# Side-chain preferences of a nanobody directed at a DUF2922 family protein

A largely nonpolar protein surface offers few side chains for hydrogen bonds or charge pairs, so a binder must recognize it chiefly by shape. The site considered here, on a DUF2922 family protein from Bacillota, poses this problem. Hydrophobic residues from strands and loops lie beside a helix bearing small alanines, with some polar groups among them. The binder has to cover this uneven surface without crowding it or stranding a polar group away from water.

Target sequence: MKVLELKFDTEIGKIVTISISDPKPNLTPDQIKTAMTAIIDSDVFHKEGYKFTAINQARIVARDVTEFDLMS

Starting nanobody (VHH) sequence: EVQLVESGGRLVRTGGSLRLSCAASGSISSFNIMGWFRQAPGKEREVVALILKNDVFTWHADFVKGRFTISRDNAKNTVYLQMNSLKPEDTAVYYCAAISAARSRSYWGQGTQVTVSS

The predicted pose of the binder on its target:
Amino acid sequence: MKVLELKFDTEIGKIVTISISDPKPNLTPDQIKTAMTAIIDSDVFHKEGYKFTAINQARIVARDVTEFDLMS
Amino acid sequence: EVQLVESGGRLVRTGGSLRLSCAASGSISSFNIMGWFRQAPGKEREVVALILKNDVFTWHADFVKGRFTISRDNAKNTVYLQMNSLKPEDTAVYYCAAISAARSRSYWGQGTQVTVSS
């Protein structure tokens, strides 16, 4: 299972993460940058006075689990 | 210019389902973000779900994750919000919005009332 984490700087110095579940497999860095810039310019996640000011980081986080059958 | 008209808001029981529609007059393909927002009386407007240009990805707020789904029908120039497992705290006026990064400008519908009775 993969999560795309979009991390933004804010005007108060905190870093905020917006998480996207099951991102499309063929996302390019330019598509991600364009989306994050649109999010900043729109102020769409404005909450409790926080304003996003810059892109901090974008990453895909994947967790792989291998379970061993210990009861056979 | 673009005009957005929401429809589908009504009174429903807790646990019910509802689909909101946002019909756009004019091309919505140039907008980087479209989404659904809601505002309950005495509260700030909050983002519910977003869909980004070319369906790059969708985002849903944690308080609706697994219950609400945003989608788009480009042939009908319409954005939808499917709302399942409705709760009384979902009671609000729901707004559709379209945002163009090129203009730093947003277009908002007039809102549609959703009321969830206990």

Residues are numbered sequentially along each chain, rather than by an antibody convention. All structures and binding outcomes described here are computational estimates, and none has been measured. Each round mutates the incumbent, the best design so far, and is compared with it.

1. L50N, in CDR2, is predicted to be very harmful. The binder's L50 lies against the target loop residues V44 and F45, whereas the asparagine variant cannot be placed reliably. Asparagine is close to leucine in size, so the likely cost is that of burying a polar amide against nonpolar side chains. The starting design remains the incumbent.

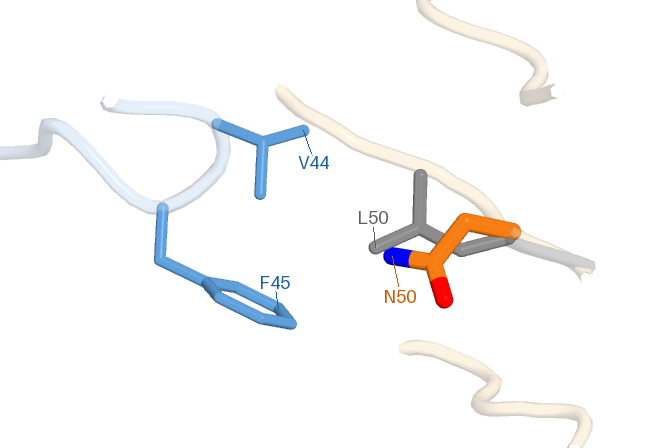
L50N laid onto the earlier design's pose near target V44 and F45, with the old side chain gray, the new one orange and target residues blue. Only one of the repeated predictions is pictured each time, with dashes for its possible hydrogen bonds; the discussion ignores those that don't recur across predictions.

2. F57W, also in CDR2, ranks lower and is not kept. The binder's F57 reaches between the target's strand residues L4, L6 and I20 and its helix residue A35. No dependable arrangement emerges with tryptophan, whose larger ring may be too bulky for the space between strands and helix.

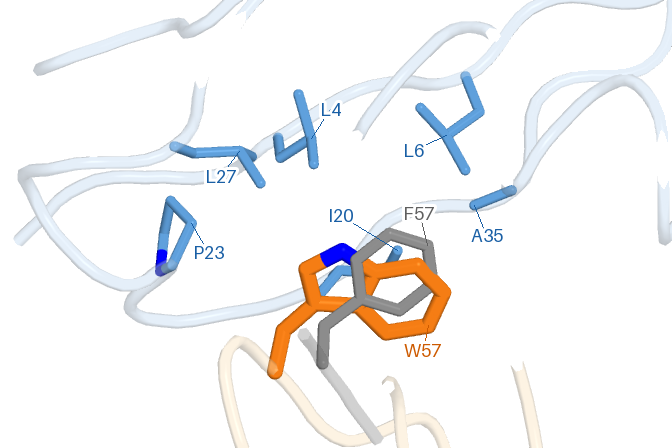
F57W among target L4, L6, I20, P23, L27 and A35.

3. W59L, in CDR2, is predicted to be harmless but no improvement, so W59 stays. Tryptophan covers target I18, I20 and F45, and leucine meets the same residues along with target I39. An aromatic ring therefore seems unnecessary, provided that a hydrophobic side chain can span this patch.

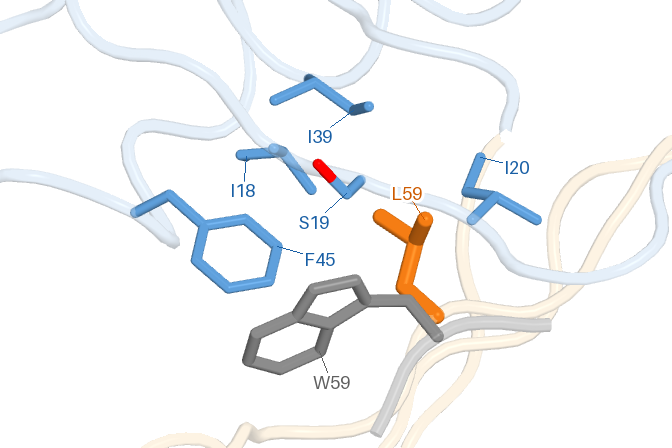
W59L beside target I18, S19, I20, I39 and F45.

4. L50I leaves the ranking about where it is, and the incumbent stands. Isoleucine preserves leucine's contacts with target V44 and F45, while the binder's I99 also comes to touch V44. The target loop appears to accept different branching when size and nonpolar character are conserved.

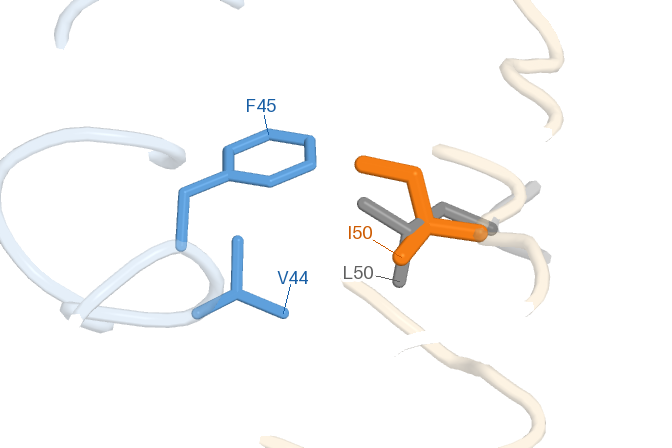
L50I beside target V44 and F45.

5. W59V is expected to hurt and is set aside. The variant has no well-defined position from which to judge what becomes of the contacts with target I18, I20 and F45. Since leucine is tolerated here, a reasonable inference is that valine, a carbon shorter, cannot reach across the patch.

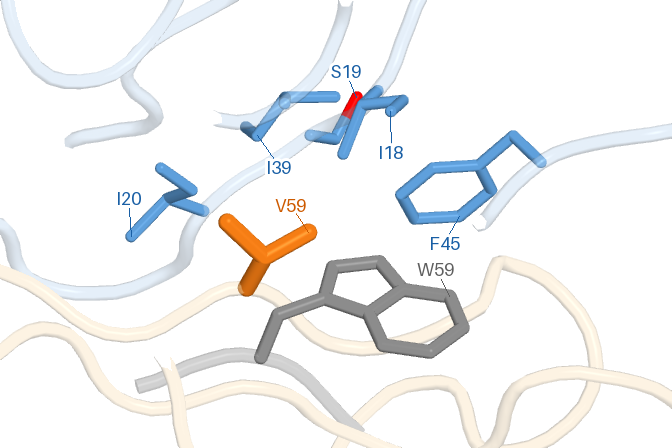
W59V with target I18, S19, I20, I39 and F45.

6. I33V+L50Y ranks far lower, and neither mutation is kept. In the incumbent, I33 of CDR1 rests on target A38 and I39, and L50 on target V44 and F45. The variant's placement is uncertain. Valine could leave a gap at the helix and tyrosine could crowd the loop, but their effects cannot be separated.

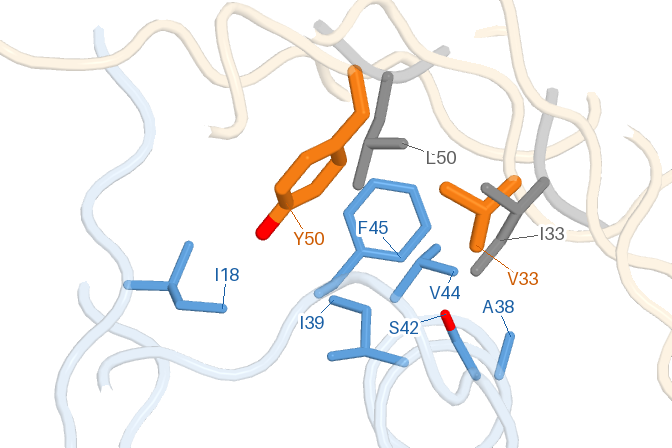
I33V+L50Y with target I18, A38, I39, S42, V44 and F45.

7. L52F, in CDR2, is predicted to be helpful and enters the incumbent. Leucine touches only target A35, while phenylalanine extends to I39, a helical turn away. The binder's F57 also gains contact with target L27. The small alanine plausibly leaves room for a broad ring to lie along the helix and bury more nonpolar surface.

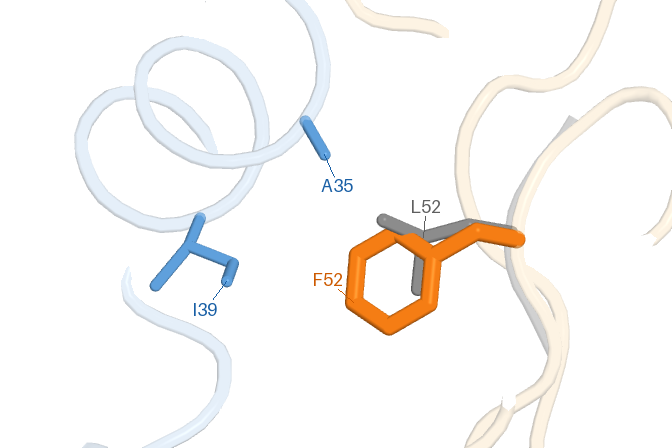
L52F beside target A35 and I39.

8. I99Y, in CDR3, is expected to hurt badly and is not carried forward. The incumbent's I99 sits against target S42 and V44, where the helix gives way to a loop. The tyrosine variant yields no trustworthy complex, so its contacts cannot explain the loss, although the larger ring may be hard to accommodate in this version of CDR3.

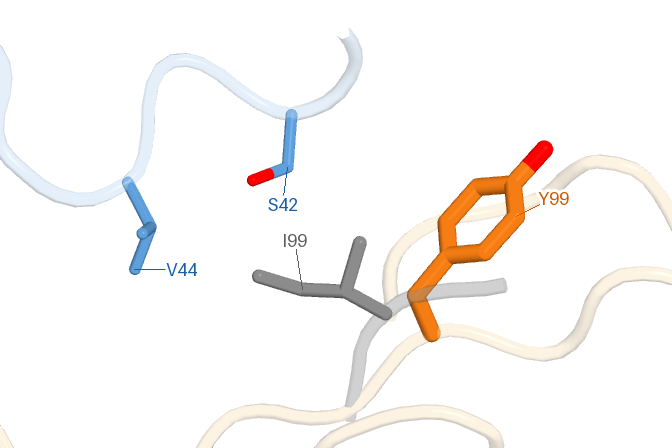
I99Y laid onto the earlier design's pose, near target S42 and V44.

9. F57M ranks higher, giving an incumbent with L52F+F57M. Methionine retains the contacts with target L4, I20, L27 and A35 but gives up L6, so wider coverage does not explain the gain. Taken with the result for tryptophan, this suggests that a slender, flexible chain fits between strands and helix better than a rigid ring.

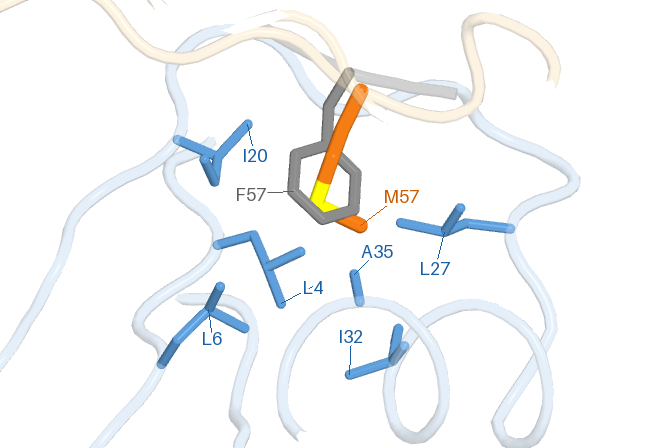
F57M among target L4, L6, I20, L27, I32 and A35.

10. I99Y, now made in the presence of M57, again ranks far lower and is discarded. Isoleucine touches target S42 in this incumbent, and the tyrosine variant once more lacks a reliable placement. The change in CDR2 evidently does not relieve the difficulty in CDR3.

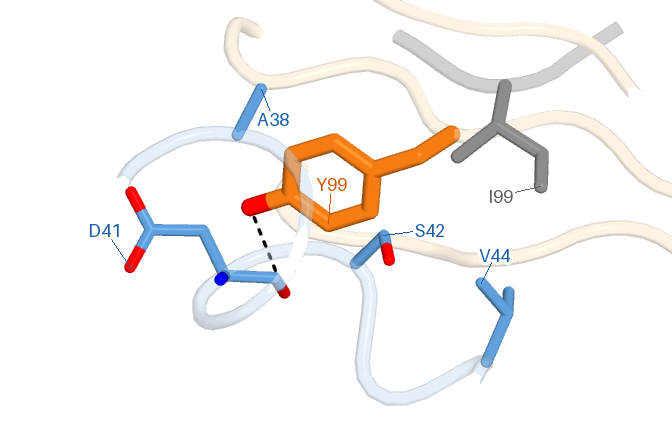
I99Y with target A38, D41, S42 and V44.

11. F52L, a return to the starting residue, is predicted to be very harmful, so F52 stays. Leucine keeps target A35 but loses I39. New contacts from binder M57 to target I32 and from binder A101 to target A38 do not compensate. The reversal supports the inference that the ring's reach along the helix matters.

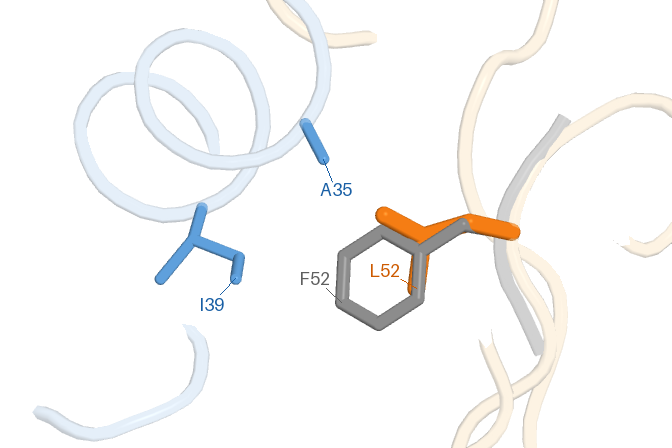
F52L beside target A35 and I39.

12. V56A, in CDR2, ranks far below the incumbent and is dropped. The binder's V56 leans on Q31 of the target helix, and with alanine the complex is poorly defined. That modest contact hardly explains so large a loss. The branched valine may also help to hold CDR2 in shape.

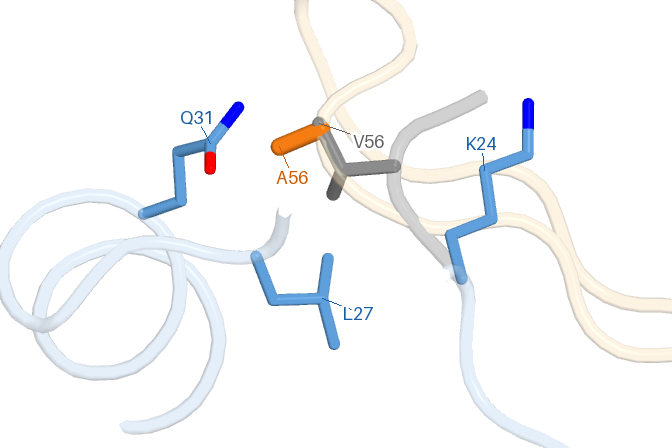
V56A near target K24, L27 and Q31.

13. I99Y+S106K, both in CDR3, is expected to help, and the pair joins the incumbent. Where I99 touches only target S42, Y99 lies across A38, D41 and S42. Binder S106 has no consistent partner, but K106 rests on target S42 and hydrogen bonds to its backbone. Binder N32 meanwhile loses contact with target A38. Since I99Y alone is very harmful on the same background, the lysine appears to make tyrosine acceptable, perhaps by anchoring CDR3 at the end of the helix. S106K is not tested alone, so the tyrosine's own contribution is unknown.

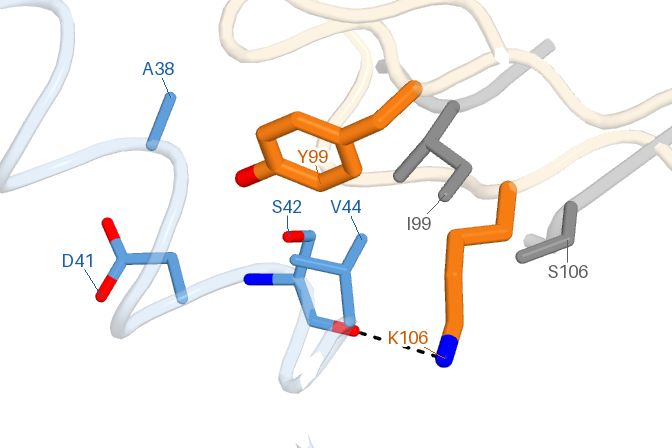
I99Y+S106K with target A38, D41, S42 and V44.

14. I33L+S104G is predicted to be harmless, without displacing the incumbent. Leucine meets target A38 and I39 just as isoleucine does, and binder position 104 in CDR3 has no persistent contact as either serine or glycine. The result is consistent with a conservative exchange at the helix and a change outside the contact surface.

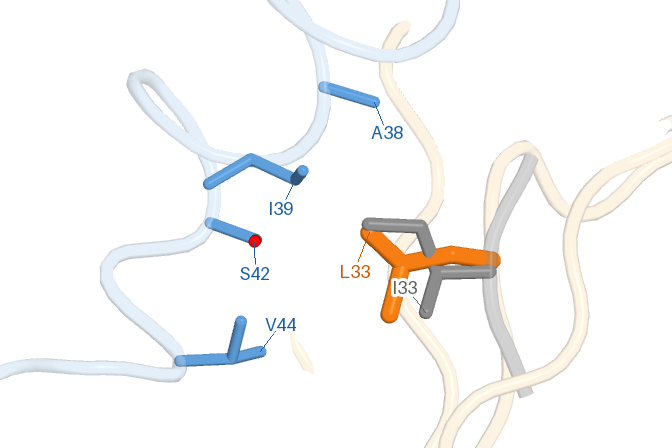
I33L beside target A38, I39, S42 and V44.

15. W59R ranks lower, and tryptophan is retained. Arginine still lies against target I18 and I20 and adds a hydrogen bond to the backbone of S19, but it loses F45. The new bond probably does not repay the cost of giving up that packing and bringing a charge to a hydrophobic patch.

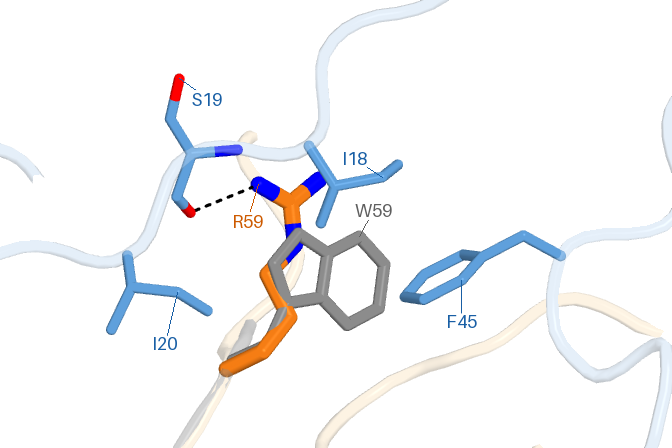
W59R with target I18, S19, I20 and F45.

16. I33L+R103A ranks about level with the incumbent, which is unchanged. L33 again preserves the contacts with target A38 and I39, while neither arginine nor alanine at binder position 103 engages the target steadily. In this pairing, the positive charge at that CDR3 position appears dispensable.

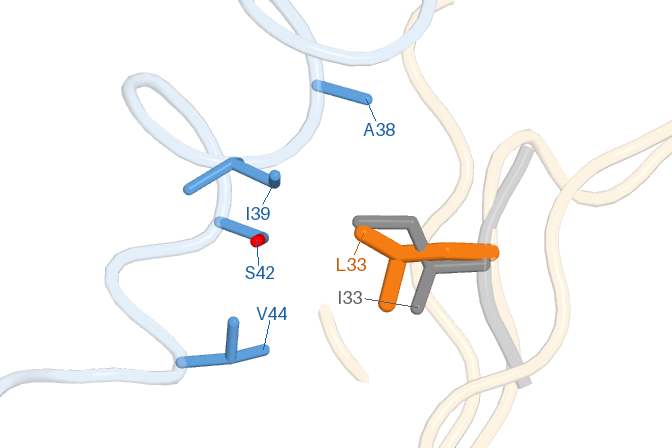
I33L with target A38, I39, S42 and V44.

17. F52Y+T58H, both in CDR2, is expected to hurt greatly and is rejected. Y52 stays on target A35 and hydrogen bonds to the backbone of T34 and A35, but no longer reaches I39. Binder position 58 only grazes target I20 in either form. Elsewhere, binder N54 gains a backbone hydrogen bond to target K24, and binder M57 loses target L27. The hydroxyl may pull the ring from its nonpolar seat, though the histidine could share the blame.

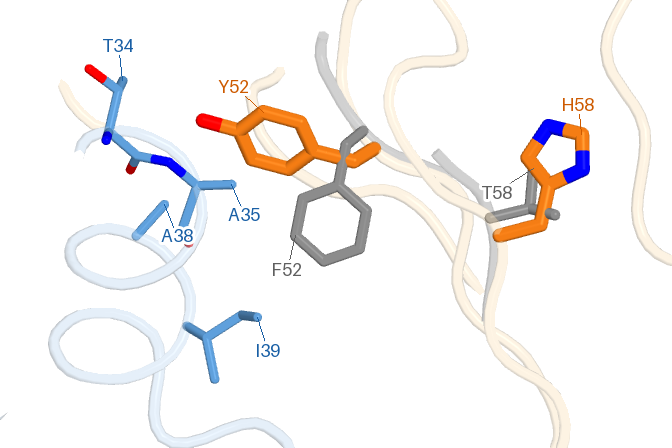
F52Y+T58H with target T34, A35, A38 and I39.

18. I33V+L50K is predicted to be very harmful and is not adopted. Binder position 33 leaves target A38 and I39 for F45. K50 touches target F45 and hydrogen bonds to its backbone, but loses V44. Binder V47 and W59 also lose target F45, while binder F37 gains it and binder W108 meets target V44. This rearrangement may reflect the difficulty of burying lysine's charge, but neither mutation is isolated.

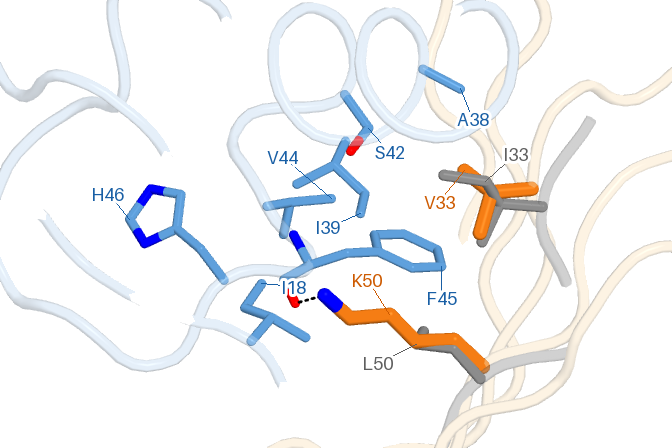
I33V+L50K with target I18, A38, I39, S42, V44, F45 and H46.

19. L50M ranks lower, so leucine remains. Methionine keeps target F45 but trades V44 for I18. Binder I33 and F37 gain target F45 and binder K106 gains target V44, while binder M57 and W59 lose target A35 and F45, respectively. Hydrophobicity alone seems insufficient here, as the longer, unbranched chain appears to disturb its neighbours' packing.

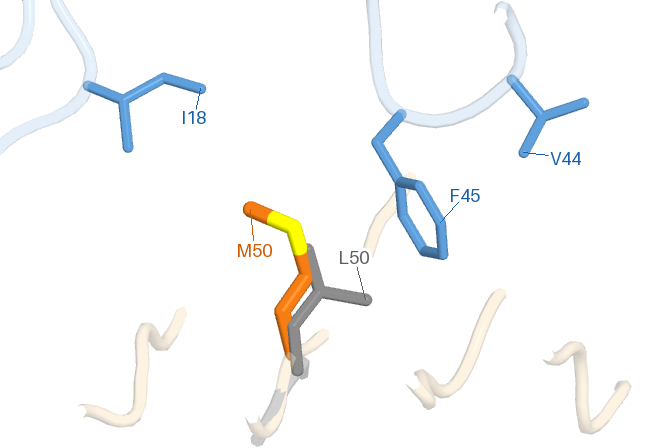
L50M beside target I18, V44 and F45.

The best design of the series is the incumbent from round 13, which carries L52F+F57M+I99Y+S106K. It ranks far higher than the starting design, and its interface is predicted with confidence.

Final sequence: EVQLVESGGRLVRTGGSLRLSCAASGSISSFNIMGWFRQAPGKEREVVALIFKNDVMTWHADFVKGRFTISRDNAKNTVYLQMNSLKPEDTAVYYCAAYSAARSRKYWGQGTQVTVSS

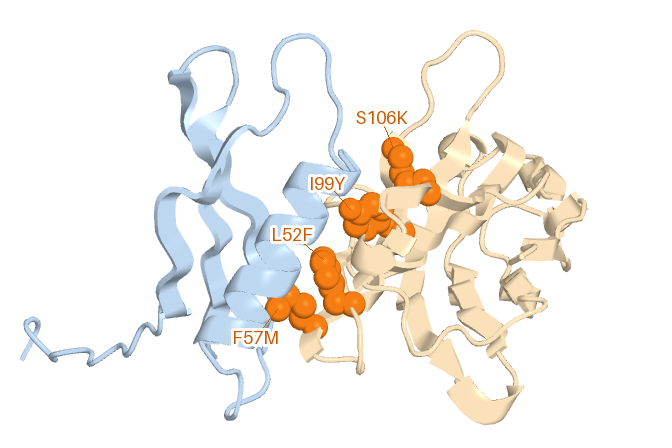
The whole final complex, with the target pale blue, the binder pale orange and the side chains that differ from the start as orange spheres.

The predictions favor a closely fitted hydrophobic surface built mainly from CDR2. At binder position 52 they prefer phenylalanine, which spans target A35 and I39. At position 57, facing target L4, I20, L27 and A35, flexible methionine ranks above phenylalanine, and tryptophan below it. Position 50 is best served by leucine or isoleucine against target V44 and F45, which are also met by the binder's framework residues F37 and V47, respectively. Position 59 calls for a nonpolar side chain with the reach of tryptophan or leucine to cover target I18, I20 and F45.

Around this core, the models favor keeping binder V56 against target Q31, next to the backbone hydrogen bond from binder D55 to target K24. They accept isoleucine or leucine at position 33, over target A38 and I39. In CDR3, Y99 is favored only together with K106, the pair meeting the target helix around S42, whereas positions 103 and 104 appear tolerant of the changes tried.

The predictions disfavor asparagine or methionine at binder position 50, arginine at 59, and the shorter leucine at 52, alanine at 56 and valine at 59. They also caution against exchanging nonpolar packing for hydrogen bonds. Variants with new bonds from positions 50, 52 or 59 all lose hydrophobic contacts and rank lower, while the variant that adds one from K106 leaves the core intact and ranks higher.